# Shaping a minibinder around the histidine of an Hpt domain

A histidine sits on a helix in this site, flanked by lysine, arginine and glutamate side chains. It belongs to the target, an Hpt domain-containing protein from Treponema. The structures and binding outcomes described here all came from computation, and none was measured.

Target: MNDLNNQNVPKIQKAYEKCGCNYADALERFGSETLVEKIALKFLDDDSFSVLEEKMKGDDIYEKFRAAHGFKGVCANLGFSSLFELASELTEKFRAGQTEGTSEIFKELKNRKESLTGALREAAD

Starting minibinder, 88 residues: SGKVDLTNPRVLYRIFKLVNPNLVRSVEKYEREEVRKSRAAKGGKGDPEEIEREVLRLVLESMKKLAKTIFDVDPELKEELARRGANQ

Here is the predicted structure of the unmutated complex.
């Protein structure tokens, strides 16, 4: 492919790639670039991360597990692989009744989520 | 008689298998791995038939949620699939 191929890449695909996410996986799953774009932008209104953030402040490990598992599912559906990686790690630690190191994992997850939402908003311009 | 009920998870599953099999296969693969992890965490081997029922239950729940999101962003697709489902 020649250098002009970058000029034809959808802005949403560039946002995925900038954030270490898997656009090809999302496209294969949903079958349409238009649908991927609409669903990825709807993620900006998704509450599952806010639920996880709130549960991380508390002491109920089962509720932390449920919230991490819920956010992981959203990431899996959307091809948000760099977020899915950390959400999976949290989910498995909480499934095992463990909290050691989970604050640092969550901090990095939050950083990656903020970068992704910024890139998605920029792509929506 | 002209439209099927797209709030029924089994109807959604059947229709999406016809029109977007990659989506359904992805959900099935994901939920099967989740069932495997949950059973391993409990130290259990499962009856294969019981495992398949649990996987299907979770797939139906996931398809219902995912379809709602899709139809929220594309309500015309919802109407099209309801009509196509009645012709199947």
């Amino acid at each position: 492919m020649n250098d002009l191929n970058n000029q034809n890449v959808p802005k949403i695909q560039k946002a995925y790639e900038k954030c270490g996410c898997n656009y090809a996986d999302a496209l294969e799953r949903f079958g349409s670039e238009t649908l991927v774009e609409k669903i990825a932008l709807k993620f900006l209104d998704d509450d599952s991360f806010s639920v996880l953030e709130e549960k991380m402040k508390g002491d109920d490990i089962y509720e932390k597990f449920r919230a991490a598992h819920g956010f992981k599912g959203v990431c899996a559906n959307l091809g948000f692989s760099s977020l899915f990686e950390l959400a999976s790690e949290l989910t498995e630690k909480f499934r095992a009744g463990q909290t050691e190191g989970t604050s640092e994992i969550f901090k990095e997850l939050k950083n990656r989520k903020e970068s992704l939402t910024g890139a998605l908003r920029e792509a929506a311009d | 008689s002209g439209k099927v009920d797209l709030t029924n998870p089994r109807v959604l599953y059947r229709i999406f298998k016809l029109v977007n099999p990659n989506l359904v296969r992805s959900v099935e693969k994901y939920e099967r791995e989740e069932v495997r992890k949950s059973r391993a965490a409990k130290g259990g081997k499962g009856d294969p038939e019981e495992i398949e029922r649990e996987v299907l239950r979770l797939v139906l729940e996931s398809m219902k949620k995912l379809a709602k999101t899709i139809f929220d962003v594309d309500p015309e697709l919802k109407e099209e699939l309801a009509r196509r489902g009645a012709n199947q």

The binder met the target mainly through its second and third helices. Below, target residues are identified as such, and all others are the binder's.

## Helix 2 along the target surface

Lys37 to Tyr appeared to impair predicted binding severely. On helix 2, the lysine had formed a salt bridge with target Glu92 and rested against target Arg95, though near the like-charged target Lys72. Tyrosine found no steady partner, and hydrogen bonds from Asn20 and Ser38 vanished too, suggesting that the ring fitted poorly.

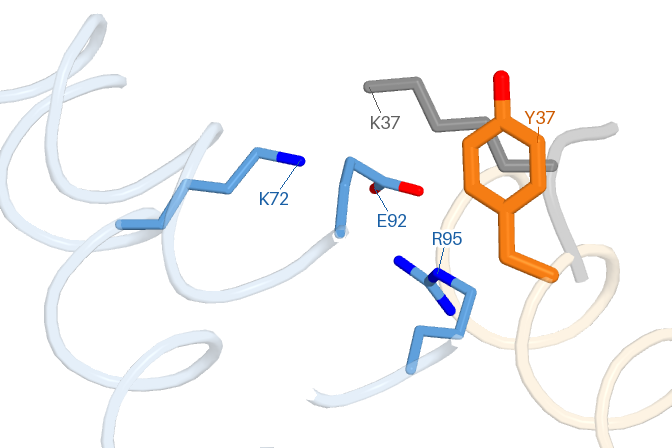
Lys37 to Tyr near target Lys72, Glu92 and Arg95, with the old side chain gray, the new one orange and target residues blue. These views use one predicted model apiece and draw its polar contacts as dashes; the text follows the consensus of the predictions, so the two can differ.

With Tyr30 changed to Ser, the complex was predicted to be far less stable. This helix 2 ring had lain against target Lys72, Gly73 and Ala76, whereas serine made no lasting contact. Glycine and alanine leave room on a helix surface, which probably takes a large side chain to fill.

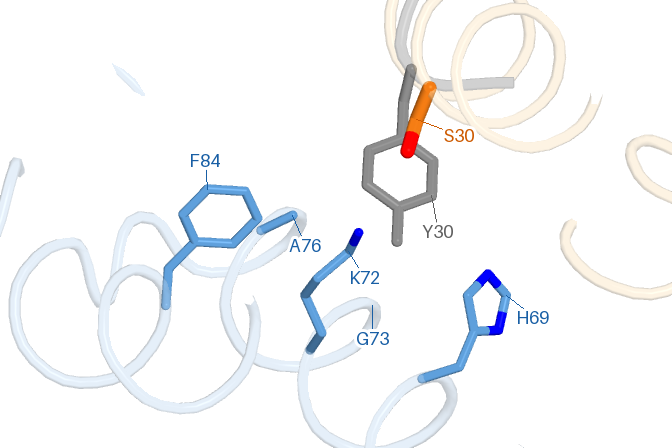
Tyr30 to Ser beside target His69, Lys72, Gly73, Ala76 and Phe84.

Asn22 to Arg was flagged as a possible loss of predicted affinity. Near the start of helix 2, arginine kept asparagine's contact with target Glu28 and added a salt bridge. However, Asn20 lost its hydrogen bond and Ile70 left target Leu35, which may have outweighed the new charge pair.

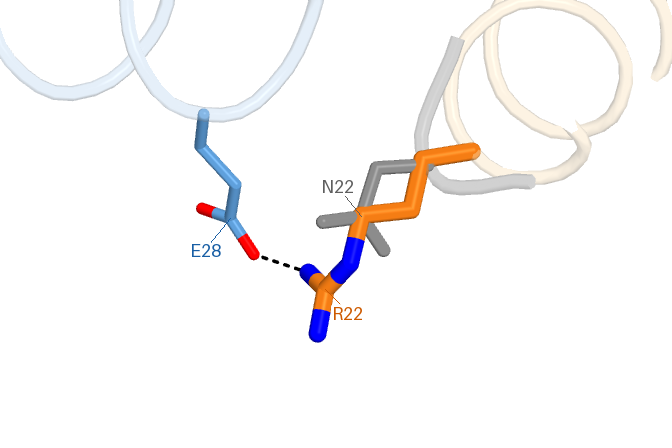
Asn22 to Arg beside target Glu28.

Once Glu34 to Asp was introduced, the modelled interaction strengthened, and this mutant became the current lead. Aspartate kept the hydrogen bond to target His69 and the salt bridge to target Arg95, while giving up the bridge to target Lys72. It also nestled against the histidine. That closer fit may explain the gain, which came despite lost hydrogen bonds from Asn20 and Ser38.

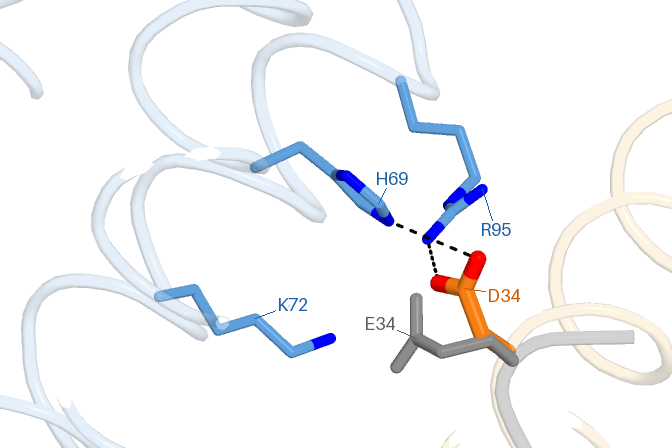
Glu34 to Asp among target His69, Lys72 and Arg95.

In the presence of Asn20 to Gln, Leu23 to Met and Ser26 to Asp, predicted binding appeared essentially unaffected, so the lead stayed. In the loop before helix 2, glutamine shifted a hydrogen bond from the backbone of target Arg29 to that of target Phe30. Methionine covered both residues as leucine had, and aspartate added a salt bridge to the arginine. Tyr30 gained contacts while Ile70 left target Phe30, so the changes may have cancelled.

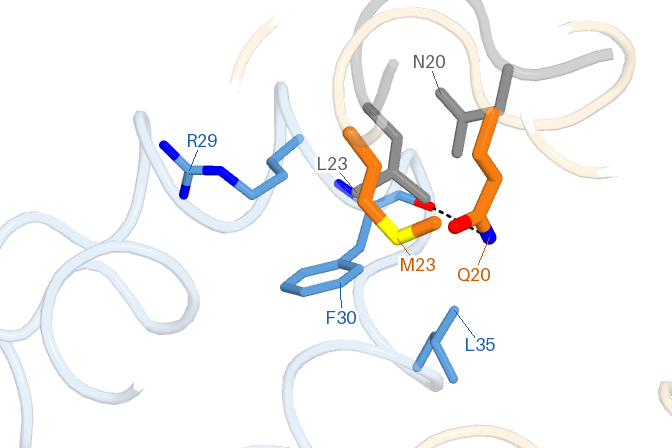
Leu23 to Met and Asn20 to Gln near target Arg29, Phe30 and Leu35.

## The charged patch and its neighbors

Lys37 to Ile appeared to weaken computed binding. In the current lead, the lysine's only notable interaction was its unfavorable proximity to target Lys72. Isoleucine removed this but only grazed target Glu92. Its branching close to the backbone may have suited the helix or the available space poorly.

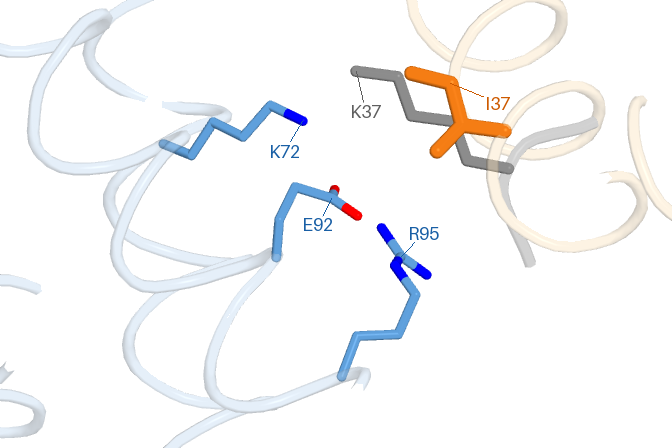
Lys37 to Ile near target Lys72, Glu92 and Arg95.

With Asn22 to Asp, Ser26 to Glu and Asp34 to Pro, the complex was expected to be much less stable. No reliable pose emerged, so new contacts could not be read. Proline can disrupt a helix and cannot replace aspartate's polar bonds, while Asp22 might repel target Glu28, but neither cause was isolated.

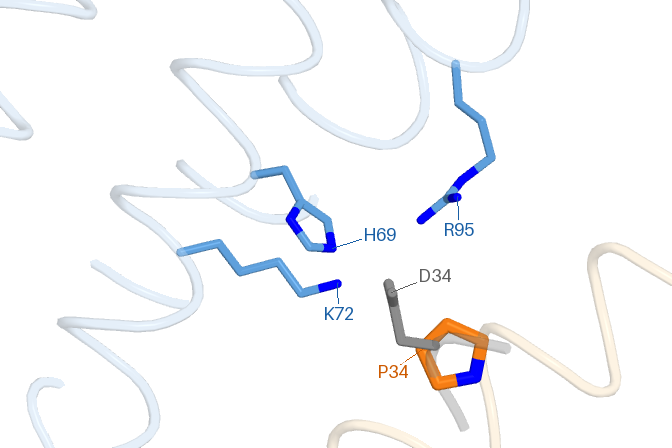
Asp34 to Pro, laid onto the earlier design's pose, with target His69, Lys72 and Arg95.

Leu23 to Arg, Asp34 to Ser and Ile70 to Val together signalled a large predicted affinity loss. Again the binder's placement was uncertain. The mutations put a positive charge where leucine had touched target Arg29 and Phe30, removed the acid facing target Arg95, and shortened a helix 3 side chain that had met target Phe30 and Leu35. Any could have contributed.

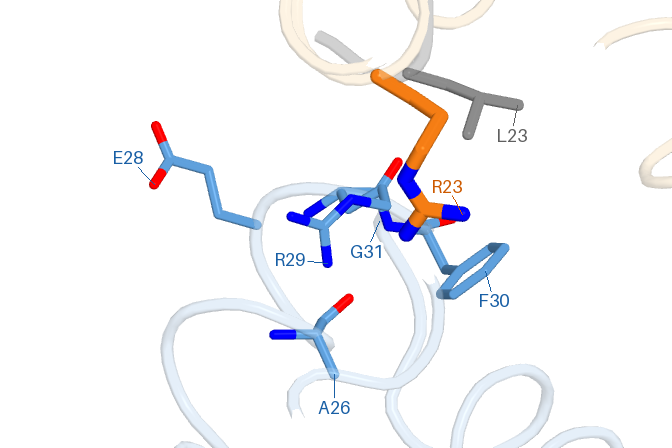
Leu23 to Arg, laid onto the earlier design's pose, near target Glu28, Arg29 and Phe30.

Once Lys37 to Met, Ala41 to Gly and Thr69 to Ile were introduced, the modelled interaction persisted largely unaltered, and the lead was retained. Methionine leaned on target Glu92, and Ile69 on helix 3 sat more firmly against target Ile39 and Lys42. Glycine loosened alanine's contact with target Arg95, perhaps offsetting those additions.

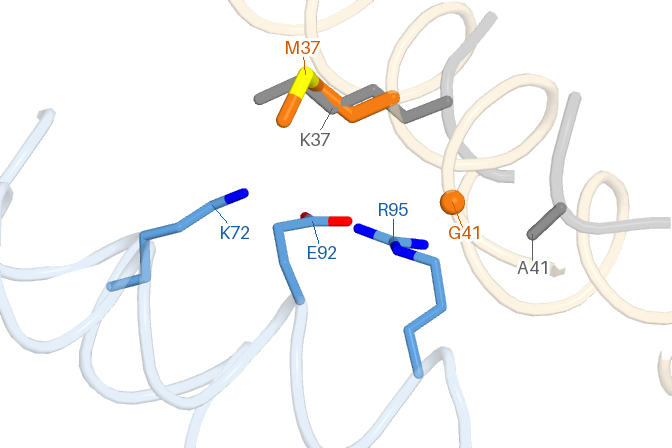
Lys37 to Met and Ala41 to Gly near target Lys72, Glu92 and Arg95.

In the presence of Lys37 to Leu and Lys65 to Arg, predicted binding appeared enhanced, and both passed into the current lead. Leucine removed the like-charge encounter with target Lys72 and packed against target Glu92, which isoleucine had hardly reached. Position 65, on helix 3, had no steady contact before or after in this comparison. Leucine's shape offers a plausible explanation, but neither mutation was tested alone.

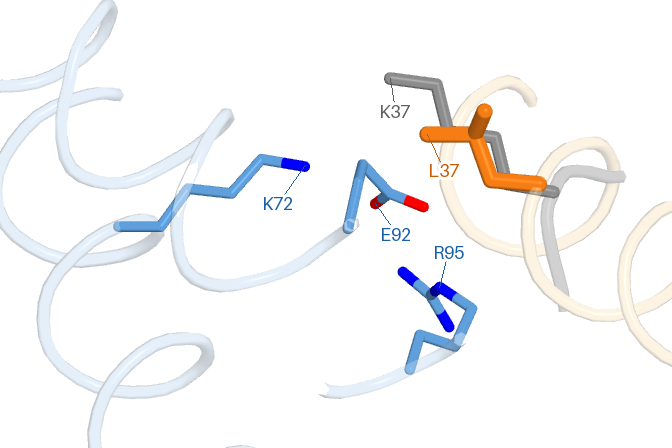
Lys37 to Leu near target Lys72, Glu92 and Arg95.

Ser38 to Ala appeared to impair modelled binding greatly. Alanine actually made fuller contact with target Arg95 than serine had, but Ala41 lost that arginine, Thr69 left target Lys42, and Asn22 lost a hydrogen bond. The hydroxyl may have helped position the binder, though the local contacts do not explain so large an effect.

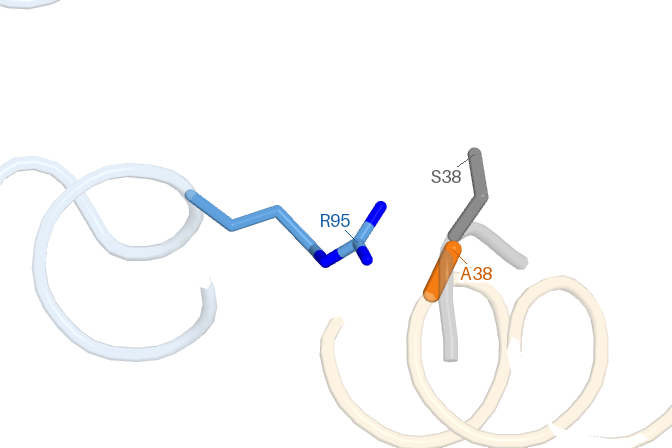
Ser38 to Ala beside target Arg95.

## Between the helices and along helix 3

With Leu23 to Ile, Val27 to Phe and Arg57 to Glu, the complex was predicted to be more stable, and all three entered the current lead. Isoleucine preserved the packing on target Arg29 and Phe30. Phenylalanine reached target Asn77, where valine had lacked a steady partner, while position 57 remained without one. Asn20 and Asn22 gained contacts as Ile70 lost its own. The added aromatic surface may have helped, but the credit belongs to the set.

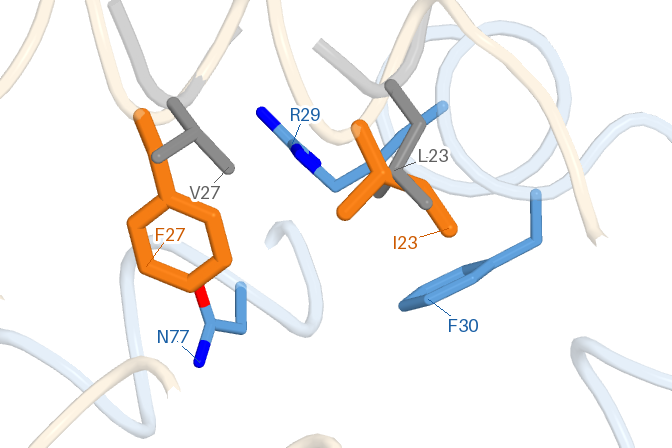
Leu23 to Ile and Val27 to Phe near target Arg29, Phe30 and Asn77.

Phe27 to Glu, Asp34 to Asn and Ala41 to Ser were flagged for a possible drop in computed affinity. Glutamate only brushed target Asn77, while serine kept alanine's contact with target Arg95. Asparagine hydrogen-bonded to target His69 and Arg95 and avoided repelling target Glu92, but surrendered the salt bridge. Losing the ring, the charge or both probably mattered.

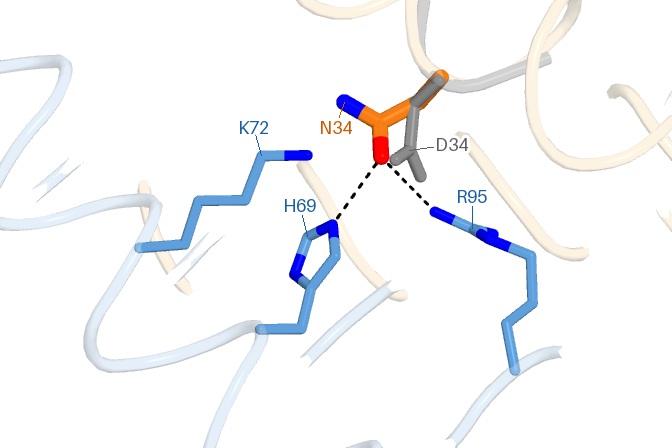
Asp34 to Asn among target His69, Lys72 and Arg95.

Once Ile23 to Gln and Leu58 to Pro were introduced, the predicted interaction weakened sharply. Glutamine abandoned target Arg29 and Phe30 for a hydrogen bond to target Asn77. Leu58 had spanned target Phe65, Arg66 and His69, but proline touched only the histidine and may have distorted helix 3. A new salt bridge from Glu57 to target Arg66 evidently did not compensate.

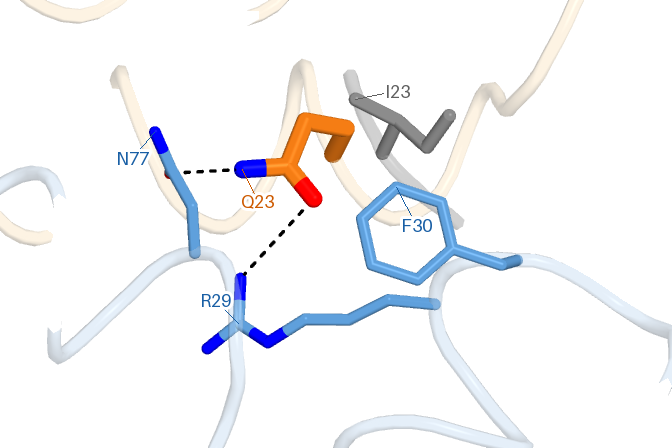
Ile23 to Gln near target Arg29, Phe30 and Asn77.

In the presence of Asn20 to Leu, Ser26 to Tyr and Leu58 to Trp, modelled binding appeared greatly diminished. Leucine could not reproduce asparagine's hydrogen bonds to the backbone of target Glu28 and Arg29. Tyrosine still touched that arginine but lost serine's hydrogen bond, and tryptophan lost target Phe65. Leu37, Ala41 and Leu66 also shed contacts, suggesting that the added bulk shifted the binder.

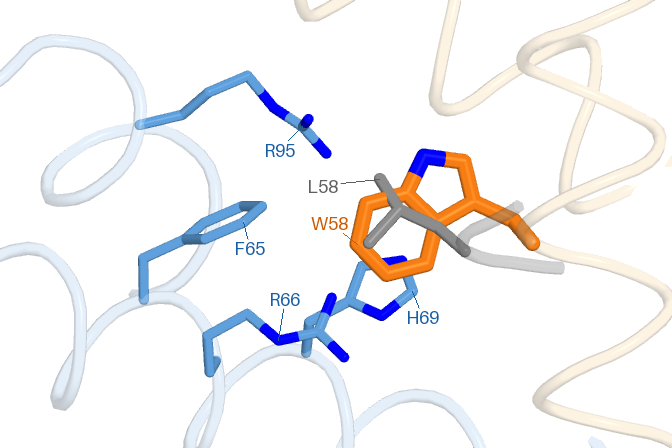
Leu58 to Trp, with the old binder laid onto the new pose, near target Phe65, Arg66, His69 and Arg95.

Asp72 to Thr appeared to have no real effect on predicted binding, and was not carried forward. On helix 3, aspartate had rested against target Lys42, which threonine only skimmed. That contact probably contributed little.

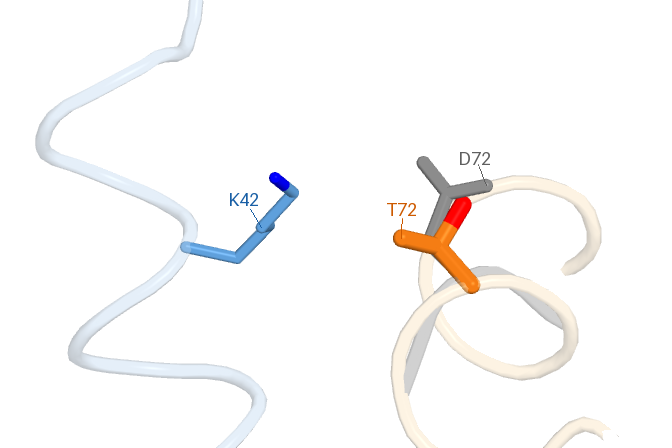
Asp72 to Thr beside target Lys42.

## The assembled interface

The best design carried Leu23 to Ile, Val27 to Phe, Glu34 to Asp, Lys37 to Leu, Arg57 to Glu and Lys65 to Arg. It was predicted to bind far better than the starting design, with a confidently modelled interface in which Arg65 now formed salt bridges with target Asp46 and Asp47.

Final sequence: SGKVDLTNPRVLYRIFKLVNPNIVRSFEKYEREDVRLSRAAKGGKGDPEEIEREVLELVLESMKRLAKTIFDVDPELKEELARRGANQ

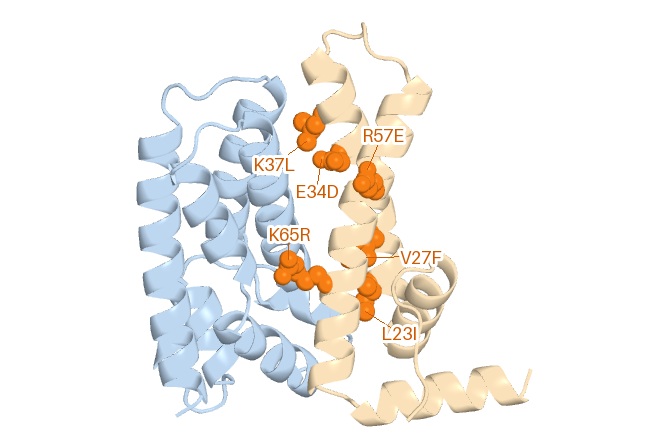
The whole final complex, with the target pale blue, the binder pale orange and side chains that differ from the start as orange spheres.

## What the site asks of a binder

The predictions favor a short acid at binder position 34, between target His69 and Arg95, a tyrosine at 30 against target Lys72 and Ala76, and serine at 38. These have the clearest support from single mutations.

Combined mutations suggest leucine at 37 against target Glu92, an aliphatic side chain at 23 over target Arg29 and Phe30, phenylalanine at 27 beside target Asn77, and leucine at 58 against target Phe65, Arg66 and His69. Small polar residues at 20, 22 and 26 suit the backbone and side chains around target Glu28 and Arg29, although 20 and 26 tolerated some polar replacements.

The predictions disfavor tyrosine or isoleucine at 37, arginine at 22, serine at 30 and alanine at 38. Less directly, they argue against helical prolines, polar residues at 23 and extra bulk at 58. A new salt bridge was no guarantee of better predicted binding, so each is best judged alongside the contacts lost elsewhere.